# Side-chain requirements for an antibody against a MIP18 family-like protein

A site that mixes hydrocarbon side chains, charged groups and exposed backbone poses a problem of compensation: a binder must cover the nonpolar surface while replacing the water it strips from polar atoms. The MIP18 family-like domain-containing protein from Lactobacillales presents such a site across its loops and helices. Here, a ranked series of antibody Fv variants is compared at that site. All structures and binding outcomes are computational predictions, and none comes from an assay.

Target sequence: MRDDIKLNVRAKAISDQLVDQLETVYDTEIGLDIYNLGLIYEINLDADGHCKIITTFTEIACGCMDTVPNDIINALTQIDGINKVSVEVVWTPKWEVTRISRIGRAELGIAVR

Starting design: VH: QITLKESGPTLVKPTQTLTLTCTFSGFSLDDSELGISWIRQPPGKALEWLASINGRDKKHYNPSLKSRLTVTKDTSKNQVVLTMTNMDPVDTATYYCARRYGTYFDYWGQGTLVTVSS VL: DIQMTQSPSSLSTSVGDRVTITCRASQDGDNWLAWYQQKPGKAPKLLIYDASTLQSGVASRFSGSGSGTDFTFTISSLQPEDVATYFCQQLYLVGVTFGQGTKLEIK

Structure prediction before any mutation:
Amino acid sequence: MRDDIKLNVRAKAISDQLVDQLETVYDTEIGLDIYNLGLIYEINLDADGHCKIITTFTEIACGCMDTVPNDIINALTQIDGINKVSVEVVWTPKWEVTRISRIGRAELGIAVR
Amino acid sequence: QITLKESGPTLVKPTQTLTLTCTFSGFSLDDSELGISWIRQPPGKALEWLASINGRDKKHYNPSLKSRLTVTKDTSKNQVVLTMTNMDPVDTATYYCARRYGTYFDYWGQGTLVTVSS
Amino acid sequence: DIQMTQSPSSLSTSVGDRVTITCRASQDGDNWLAWYQQKPGKAPKLLIYDASTLQSGVASRFSGSGSGTDFTFTISSLQPEDVATYFCQQLYLVGVTFGQGTKLEIK
């Protein structure tokens, strides 16, 4: 799990499954998954299996704001122990290009060879 | 030695589709993070990026022109093809293909002037 | 819209003078900014990439600095062969934007 995502203890325990599912959710305007794009700020999983996601968007992501929250819900509800997913969209702190992962930079052709 | 060269029609009528080919040598796009981009420059004006394609077939388009643009590649021929629909006299420009290396363009073709006129 | 504001739009100065050109981006693209030289009728030539890295084979009198939104290009001592138009280029996310250029002339 990326060190710039805030996790509670329960979310940390299932980090690999969270990453695998979040990597299936794409910003189709940019052509990169939301995990490597750095859109996820926080993941909190409670004892009842309610997972709360705090996410943001890039400044050019108008179209995907309508679909990405539902894509997150659908992806994470496939994980055993997650019964309900809620998604909160925030604009603070402002997303920055430095949040694109090394893998994301390579996929976009930005990384130096 | 890395070279790029643009080829295609130099005169196009309004509403027609422009097809330009970039032929390059000295490097390969096969399974590569390197890319080819199309960039145009109207006479006396700023450069405008049109489209990019890389060796893994990742494609990106200038959003203001996206509905008119298609970029494809044939890596066996070292070629990249740009198609631009519904040409208008304001599209008159020198069209360049350039090699994209990460965040910048290190090698450019000589450019080809495309005039759109009735 | 992503915009690049380059200044000045033109500059006339003397051989040996220090030349400074600036670019301001509307979006913070880190240091993903390049500088190009273009002579009339020719394709652009890359001088500087990643804001401050000199391209191989480019004279050391050329330099660049800045990050985020404010960038500066400098010719430490203008030479006659430096008469050209200079412009910046930013990569922001997947989009590429060019500055409008600075035409550099010798008095």

Residues are numbered sequentially along each chain, not by an antibody convention. Each trial modifies the best design so far and is compared with it.

## Light-chain loops and their heavy-chain neighbours

The first trial mutates heavy-chain Arg56 to Tyr and light-chain Leu93 to Asn. Arg56 grazes target Glu107, while Leu93, in CDR-L3, sits among target Ile30, Thr58, Ile60, Trp95 and Val97. Once both mutations are introduced, the antibody is predicted to become a far weaker binder. No reliable pose emerges. An amide in such nonpolar surroundings is a plausible cause, although the two effects cannot be separated.

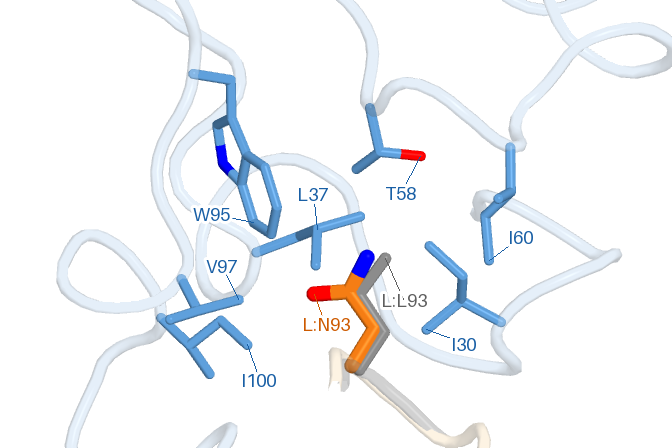
Light-chain Leu93 to Asn is laid onto the earlier pose, with the old side chain gray, the new one orange and target residues, including Ile30, Ile60 and Trp95, blue. These views use one predicted model apiece and draw its polar contacts as dashes; only those that persist from model to model count as bonds in the text.

The second trial combines heavy-chain Gly102 to Ile with light-chain Gln27 to Lys. The glycine lightly touches target Gly109 and Ile110, and the glutamine hydrogen-bonds to target Glu59. In this model, the pair appears to leave the antibody far worse at binding the target. The complex cannot be placed with confidence, so crowding by isoleucine and loss of the hydrogen bond remain conjectures.

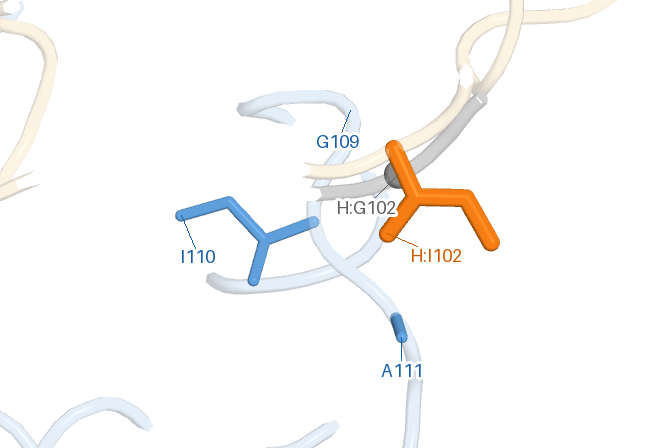
Heavy-chain Gly102 to Ile is shown beside target Gly109, Ile110 and Ala111.

Light-chain Trp32, which lies against target Val97 and Ile110, is next mutated to Val. This variant's predicted affinity probably sinks far below that of the starting design. Its pose is uncertain, but the loss belongs to a single mutation, and valine presumably cannot replace the broad surface of the indole ring.

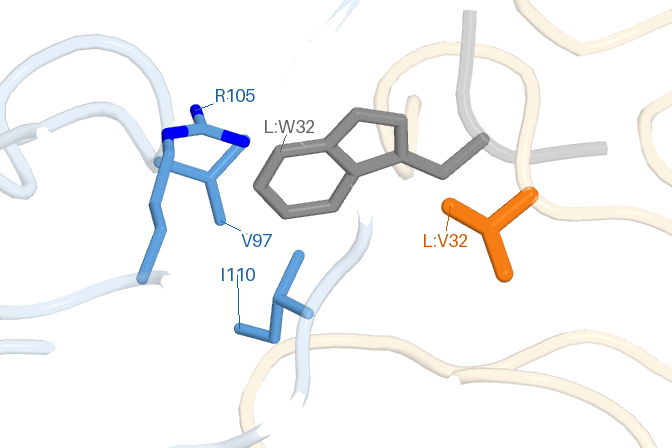
Light-chain Trp32 to Val is shown with target Val97, Arg105 and Ile110.

The fourth trial pairs heavy-chain Lys58 to Thr with light-chain Tyr92 to Pro. The lysine hydrogen-bonds to the backbone of target Gly31, and the tyrosine rests on target Val97. With both in place, the antibody becomes a weaker binder in the model. Again there is no dependable pose. Threonine may be too short to reach, and proline both removes an aromatic ring and constrains the loop; either could contribute.

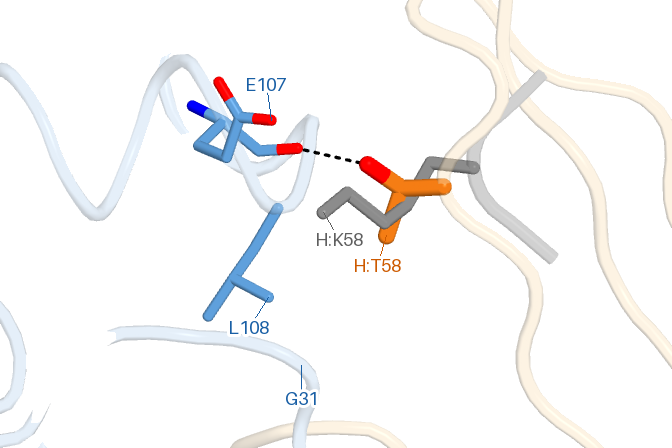
Heavy-chain Lys58 to Thr is shown near target Gly31, Glu107 and Leu108.

## CDR-L3 and the adjoining heavy-chain surface

Light-chain Val94 to Met alters a side chain that contacts target Ile30 and Leu108. In this model, the mutation appears to leave the antibody worse at binding. Methionine keeps target Leu108 and reaches Ile110 but gives up Ile30, which suggests that compact valine fits this space better than a long, flexible chain.

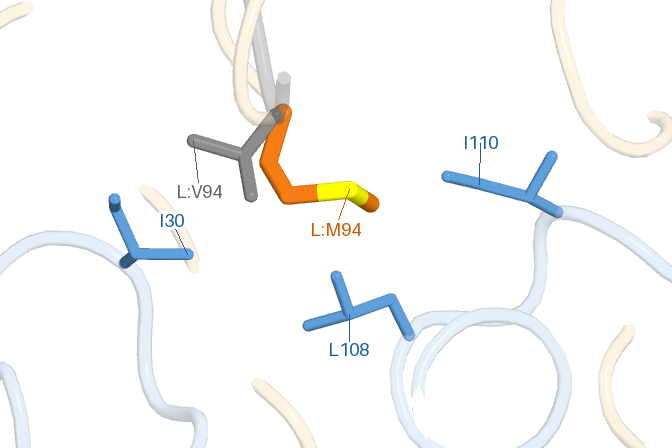
Light-chain Val94 to Met is shown among target Ile30, Leu108 and Ile110.

Still in the starting design, light-chain Gly95, which has no persistent target contact, is mutated to Val. The variant's computed affinity probably rises above that of the best design so far, and Val95 is carried forward. The valine just brushes target Ile60, while light-chain Tyr92 gains contact with target Glu59. So light a touch explains little; replacing glycine may also steady the loop.

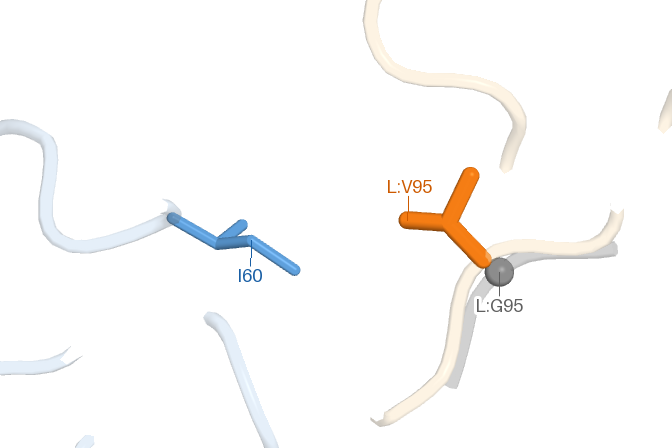
Light-chain Gly95 to Val is shown beside target Ile60.

The seventh trial mutates heavy-chain Asn54 to Leu and heavy-chain Gly102 to Ser. Both make only glancing contacts, the asparagine with target Glu107 and Gly109, the glycine with target Gly109, Ile110 and Val112. Once the pair is introduced, the antibody is predicted to bind more tightly, and both mutations are kept.

Leu54 now meets target Leu108, while Ser102 lies against target Ala111 and hydrogen-bonds to its backbone. Elsewhere in the heavy chain, Arg100 bonds to the backbone of target Leu108, Thr103 meets target Ile110 and Glu33 touches target Ala111, although Tyr101 loses target Val112. A small hydroxyl-bearing residue may fit where isoleucine would crowd, but neither mutation can be credited alone.

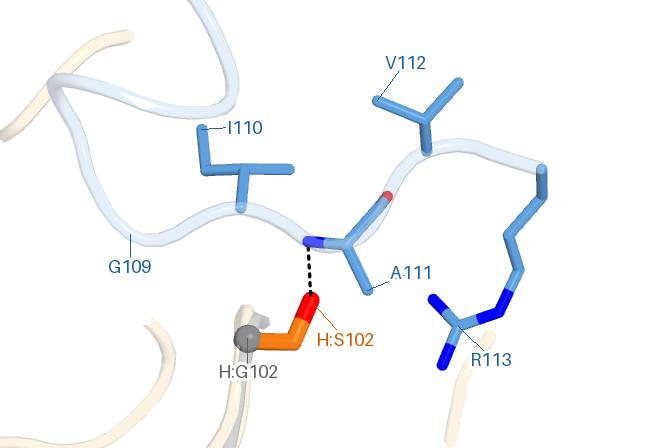
Heavy-chain Gly102 to Ser is shown along target Gly109 through Arg113.

Light-chain Leu93, now touching target Ile30, Thr58, Ile60 and Trp95, is then mutated to Val. In this model, the change appears to make the antibody better at binding, and it is retained. Valine keeps these contacts except Thr58, and light-chain Trp32 gains contact with target Arg105. A shorter side chain that remains nonpolar may let the light chain settle more closely.

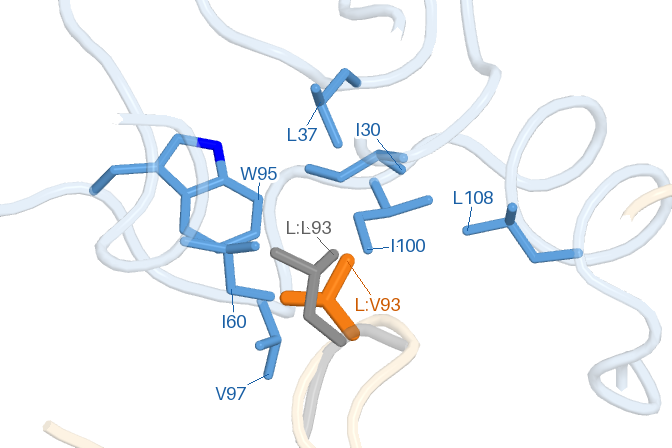
Light-chain Leu93 to Val is shown among target residues including Ile30, Ile60 and Trp95.

## Tyrosines of CDR-L3 and CDR-H3

Light-chain Tyr92 to Phe removes the hydroxyl from a ring lying against target Glu59, Ile60 and Val97. The variant's predicted affinity probably stays level with that of the best design so far, so tyrosine remains. Phenylalanine makes the same contacts, implying that the hydroxyl contributes little.

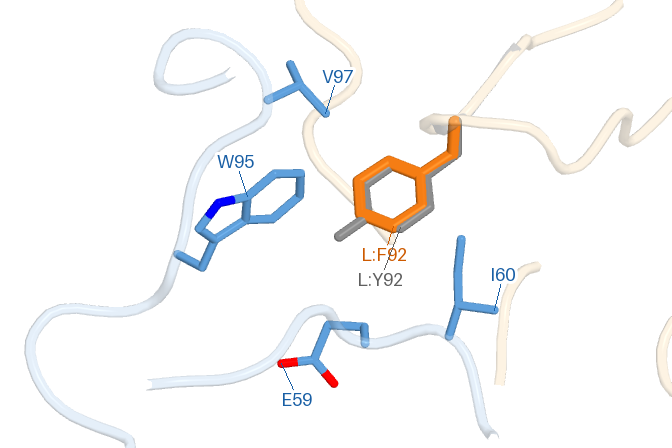
Light-chain Tyr92 to Phe is shown with target Glu59, Ile60, Trp95 and Val97.

Heavy-chain Tyr101, which by now only skims target Ala111, is mutated to Arg. With arginine introduced, the modelled antibody binds neither more tightly nor more weakly, and the mutation is set aside. Arginine finds no lasting contact, consistent with a side chain that matters little in this pose.

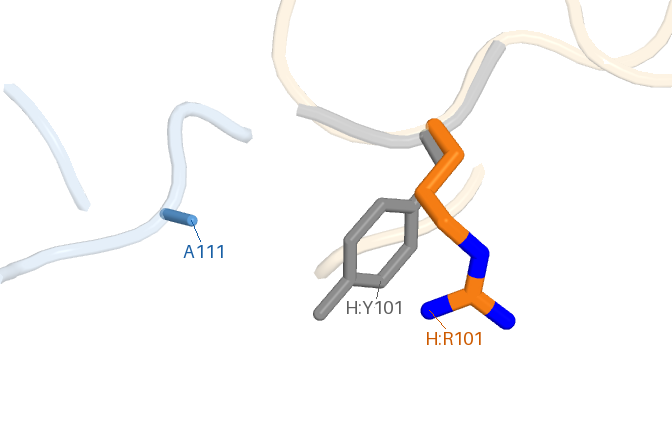
Heavy-chain Tyr101 to Arg is shown near target Ala111.

The eleventh trial joins heavy-chain Glu33 to Gln with light-chain Tyr92 to His. The glutamate has marginal contacts with target Gly109 and Ala111, while the tyrosine covers target Glu59, Ile60 and Val97. In this model, the pair appears to impair binding, and neither mutation is kept. Gln33 rests against target Ala111; His92 hydrogen-bonds to target Glu59 and retains Ile60 but loses Val97. The new bond may not repay the lost nonpolar contact, though the glutamine could share responsibility.

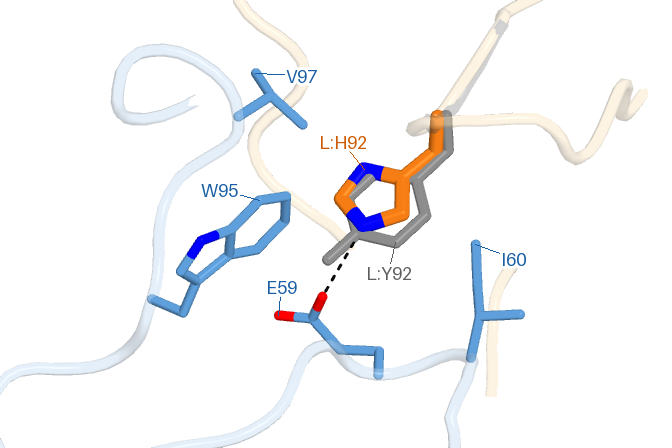
Light-chain Tyr92 to His is shown with target Glu59, Ile60, Trp95 and Val97.

## CDR-H1, CDR-H2 and the light-chain face

Heavy-chain Asp31 to Ser is tried with heavy-chain Arg56 to Asn. The aspartate has no stable target contact, and the arginine grazes target Glu107. The variant's computed affinity probably matches that of the best design so far, which stands. Ser31 remains unengaged, while Asn56 and heavy-chain Ser32 hydrogen-bond to the backbones of target Glu107 and Ala106, respectively. These bonds may merely replace those made with water.

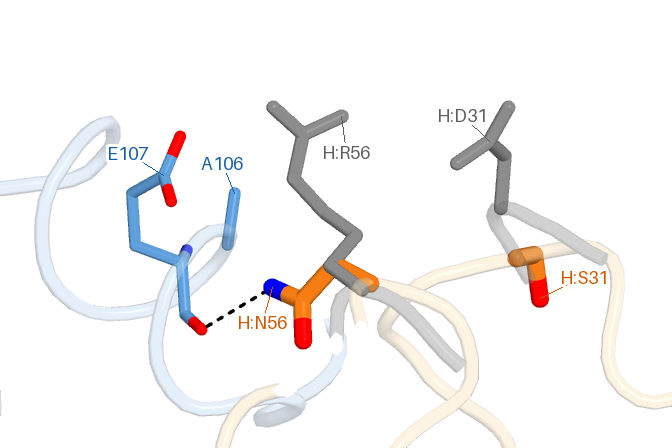
Heavy-chain Arg56 to Asn and Asp31 to Ser are shown with target Ala106 and Glu107.

Light-chain Asp30, in faint contact with target Val97 and Thr98, is mutated to Leu. Once leucine is introduced, predicted binding is neither tighter nor weaker, and aspartate stays. Leucine does settle against target Val97, but the added contact is perhaps too peripheral to matter.

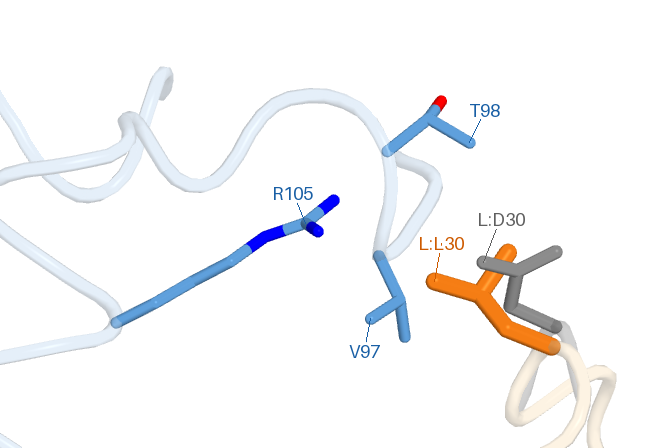
Light-chain Asp30 to Leu is shown near target Val97, Thr98 and Arg105.

Heavy-chain Arg56 to Asn returns, now with heavy-chain Asp30 to Thr. This aspartate also lacks a steady target contact, and the arginine again brushes target Glu107. In this model, the pair appears to leave binding no better or worse, and it is not adopted. Thr30 makes no lasting contact, and the same backbone bonds to target Glu107 and Ala106 form, again suggesting little net benefit from them.

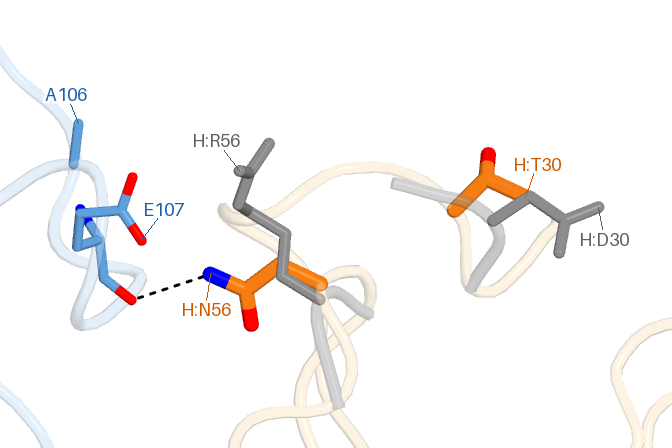
Heavy-chain Arg56 to Asn and Asp30 to Thr are shown with target Ala106 and Glu107.

Light-chain Val93 to Thr exchanges a methyl for a hydroxyl beside target Ile30, Ile60 and Trp95. The variant's predicted affinity probably falls below that of the best design so far, so valine stays. Threonine touches the same residues, which points to a cost of burying its hydroxyl, as suspected for asparagine here. Light-chain Asp28 also comes near target Glu96, possibly adding repulsion.

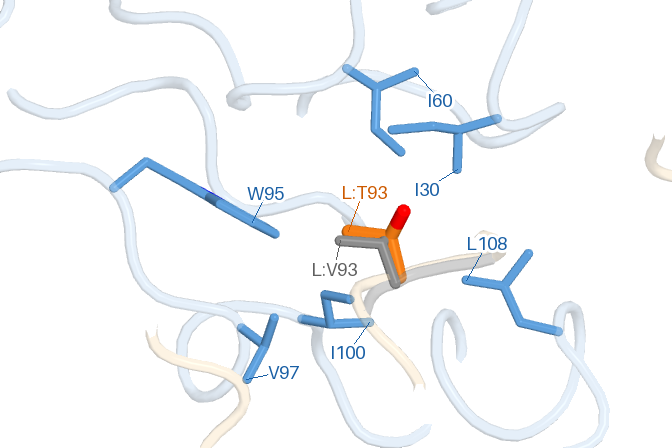
Light-chain Val93 to Thr is shown among target residues including Ile30, Ile60 and Trp95.

Light-chain Gly29, which scarcely reaches target Val97, is mutated to Arg. With this mutation, the antibody is expected to become a weaker binder, and glycine is retained. Arginine likewise only skims Val97. Light-chain Tyr92 gains a hydrogen bond to the backbone of target Glu59, but light-chain Asp28 approaches the like-charged target Glu96, and heavy-chain Lys58 loses its packing against target Glu107. The penalty may therefore come from a shift across the interface.

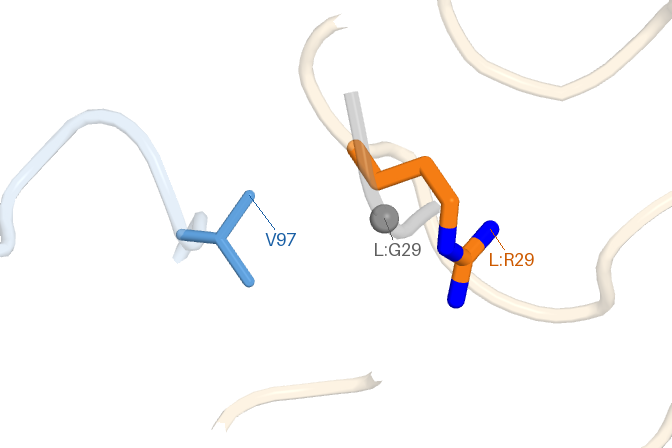
Light-chain Gly29 to Arg is shown beside target Val97.

## The interface as a whole

The best design overall comes from the eighth trial and carries heavy-chain Asn54 to Leu and Gly102 to Ser, with light-chain Leu93 to Val and Gly95 to Val. It is predicted to bind far better than the start, and its interface is modelled with confidence.

Final design: VH: QITLKESGPTLVKPTQTLTLTCTFSGFSLDDSELGISWIRQPPGKALEWLASILGRDKKHYNPSLKSRLTVTKDTSKNQVVLTMTNMDPVDTATYYCARRYSTYFDYWGQGTLVTVSS VL: DIQMTQSPSSLSTSVGDRVTITCRASQDGDNWLAWYQQKPGKAPKLLIYDASTLQSGVASRFSGSGSGTDFTFTISSLQPEDVATYFCQQLYVVVVTFGQGTKLEIK

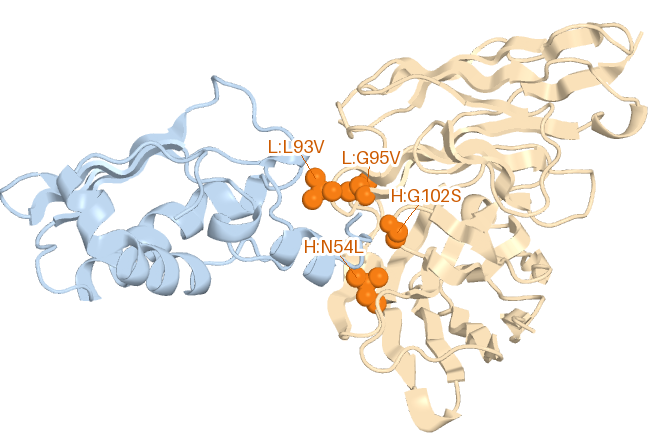
The final complex shows the target in pale blue and the binder in pale orange, with side chains that differ from the start as orange spheres.

The predictions favor compact, nonpolar residues at light-chain positions 93 to 95, where valines together cover target Ile30, Ile60, Trp95 and Leu108. They also favor flanking aromatic rings: light-chain Trp32 against target Arg105 and Ile110, and Tyr or Phe at light-chain position 92 against target Glu59, Ile60 and Val97. Light-chain Leu91 adds contact with target Ile110, and light-chain Gln27 hydrogen-bonds to target Lys94.

On the heavy chain, nonpolar Leu54 and small, polar Ser102 are favored as a pair. Heavy-chain Lys58, His60, Arg100 and Ser102 hydrogen-bond to the target backbone at Gly31, Ile30, Leu108 and Ala111, respectively, while heavy-chain Lys58 and Lys66 form salt bridges with target Glu107 and Glu29.

In the light chain, the predictions disfavor polarity at position 93, methionine at 94, valine in place of Trp32 and arginine at 29. Paired mutations argue more tentatively against bulk at heavy-chain position 102 and against Pro or His at light-chain position 92. Extra peripheral contacts bring no evident gain in predicted affinity, so the fit of the nonpolar centre deserves attention first.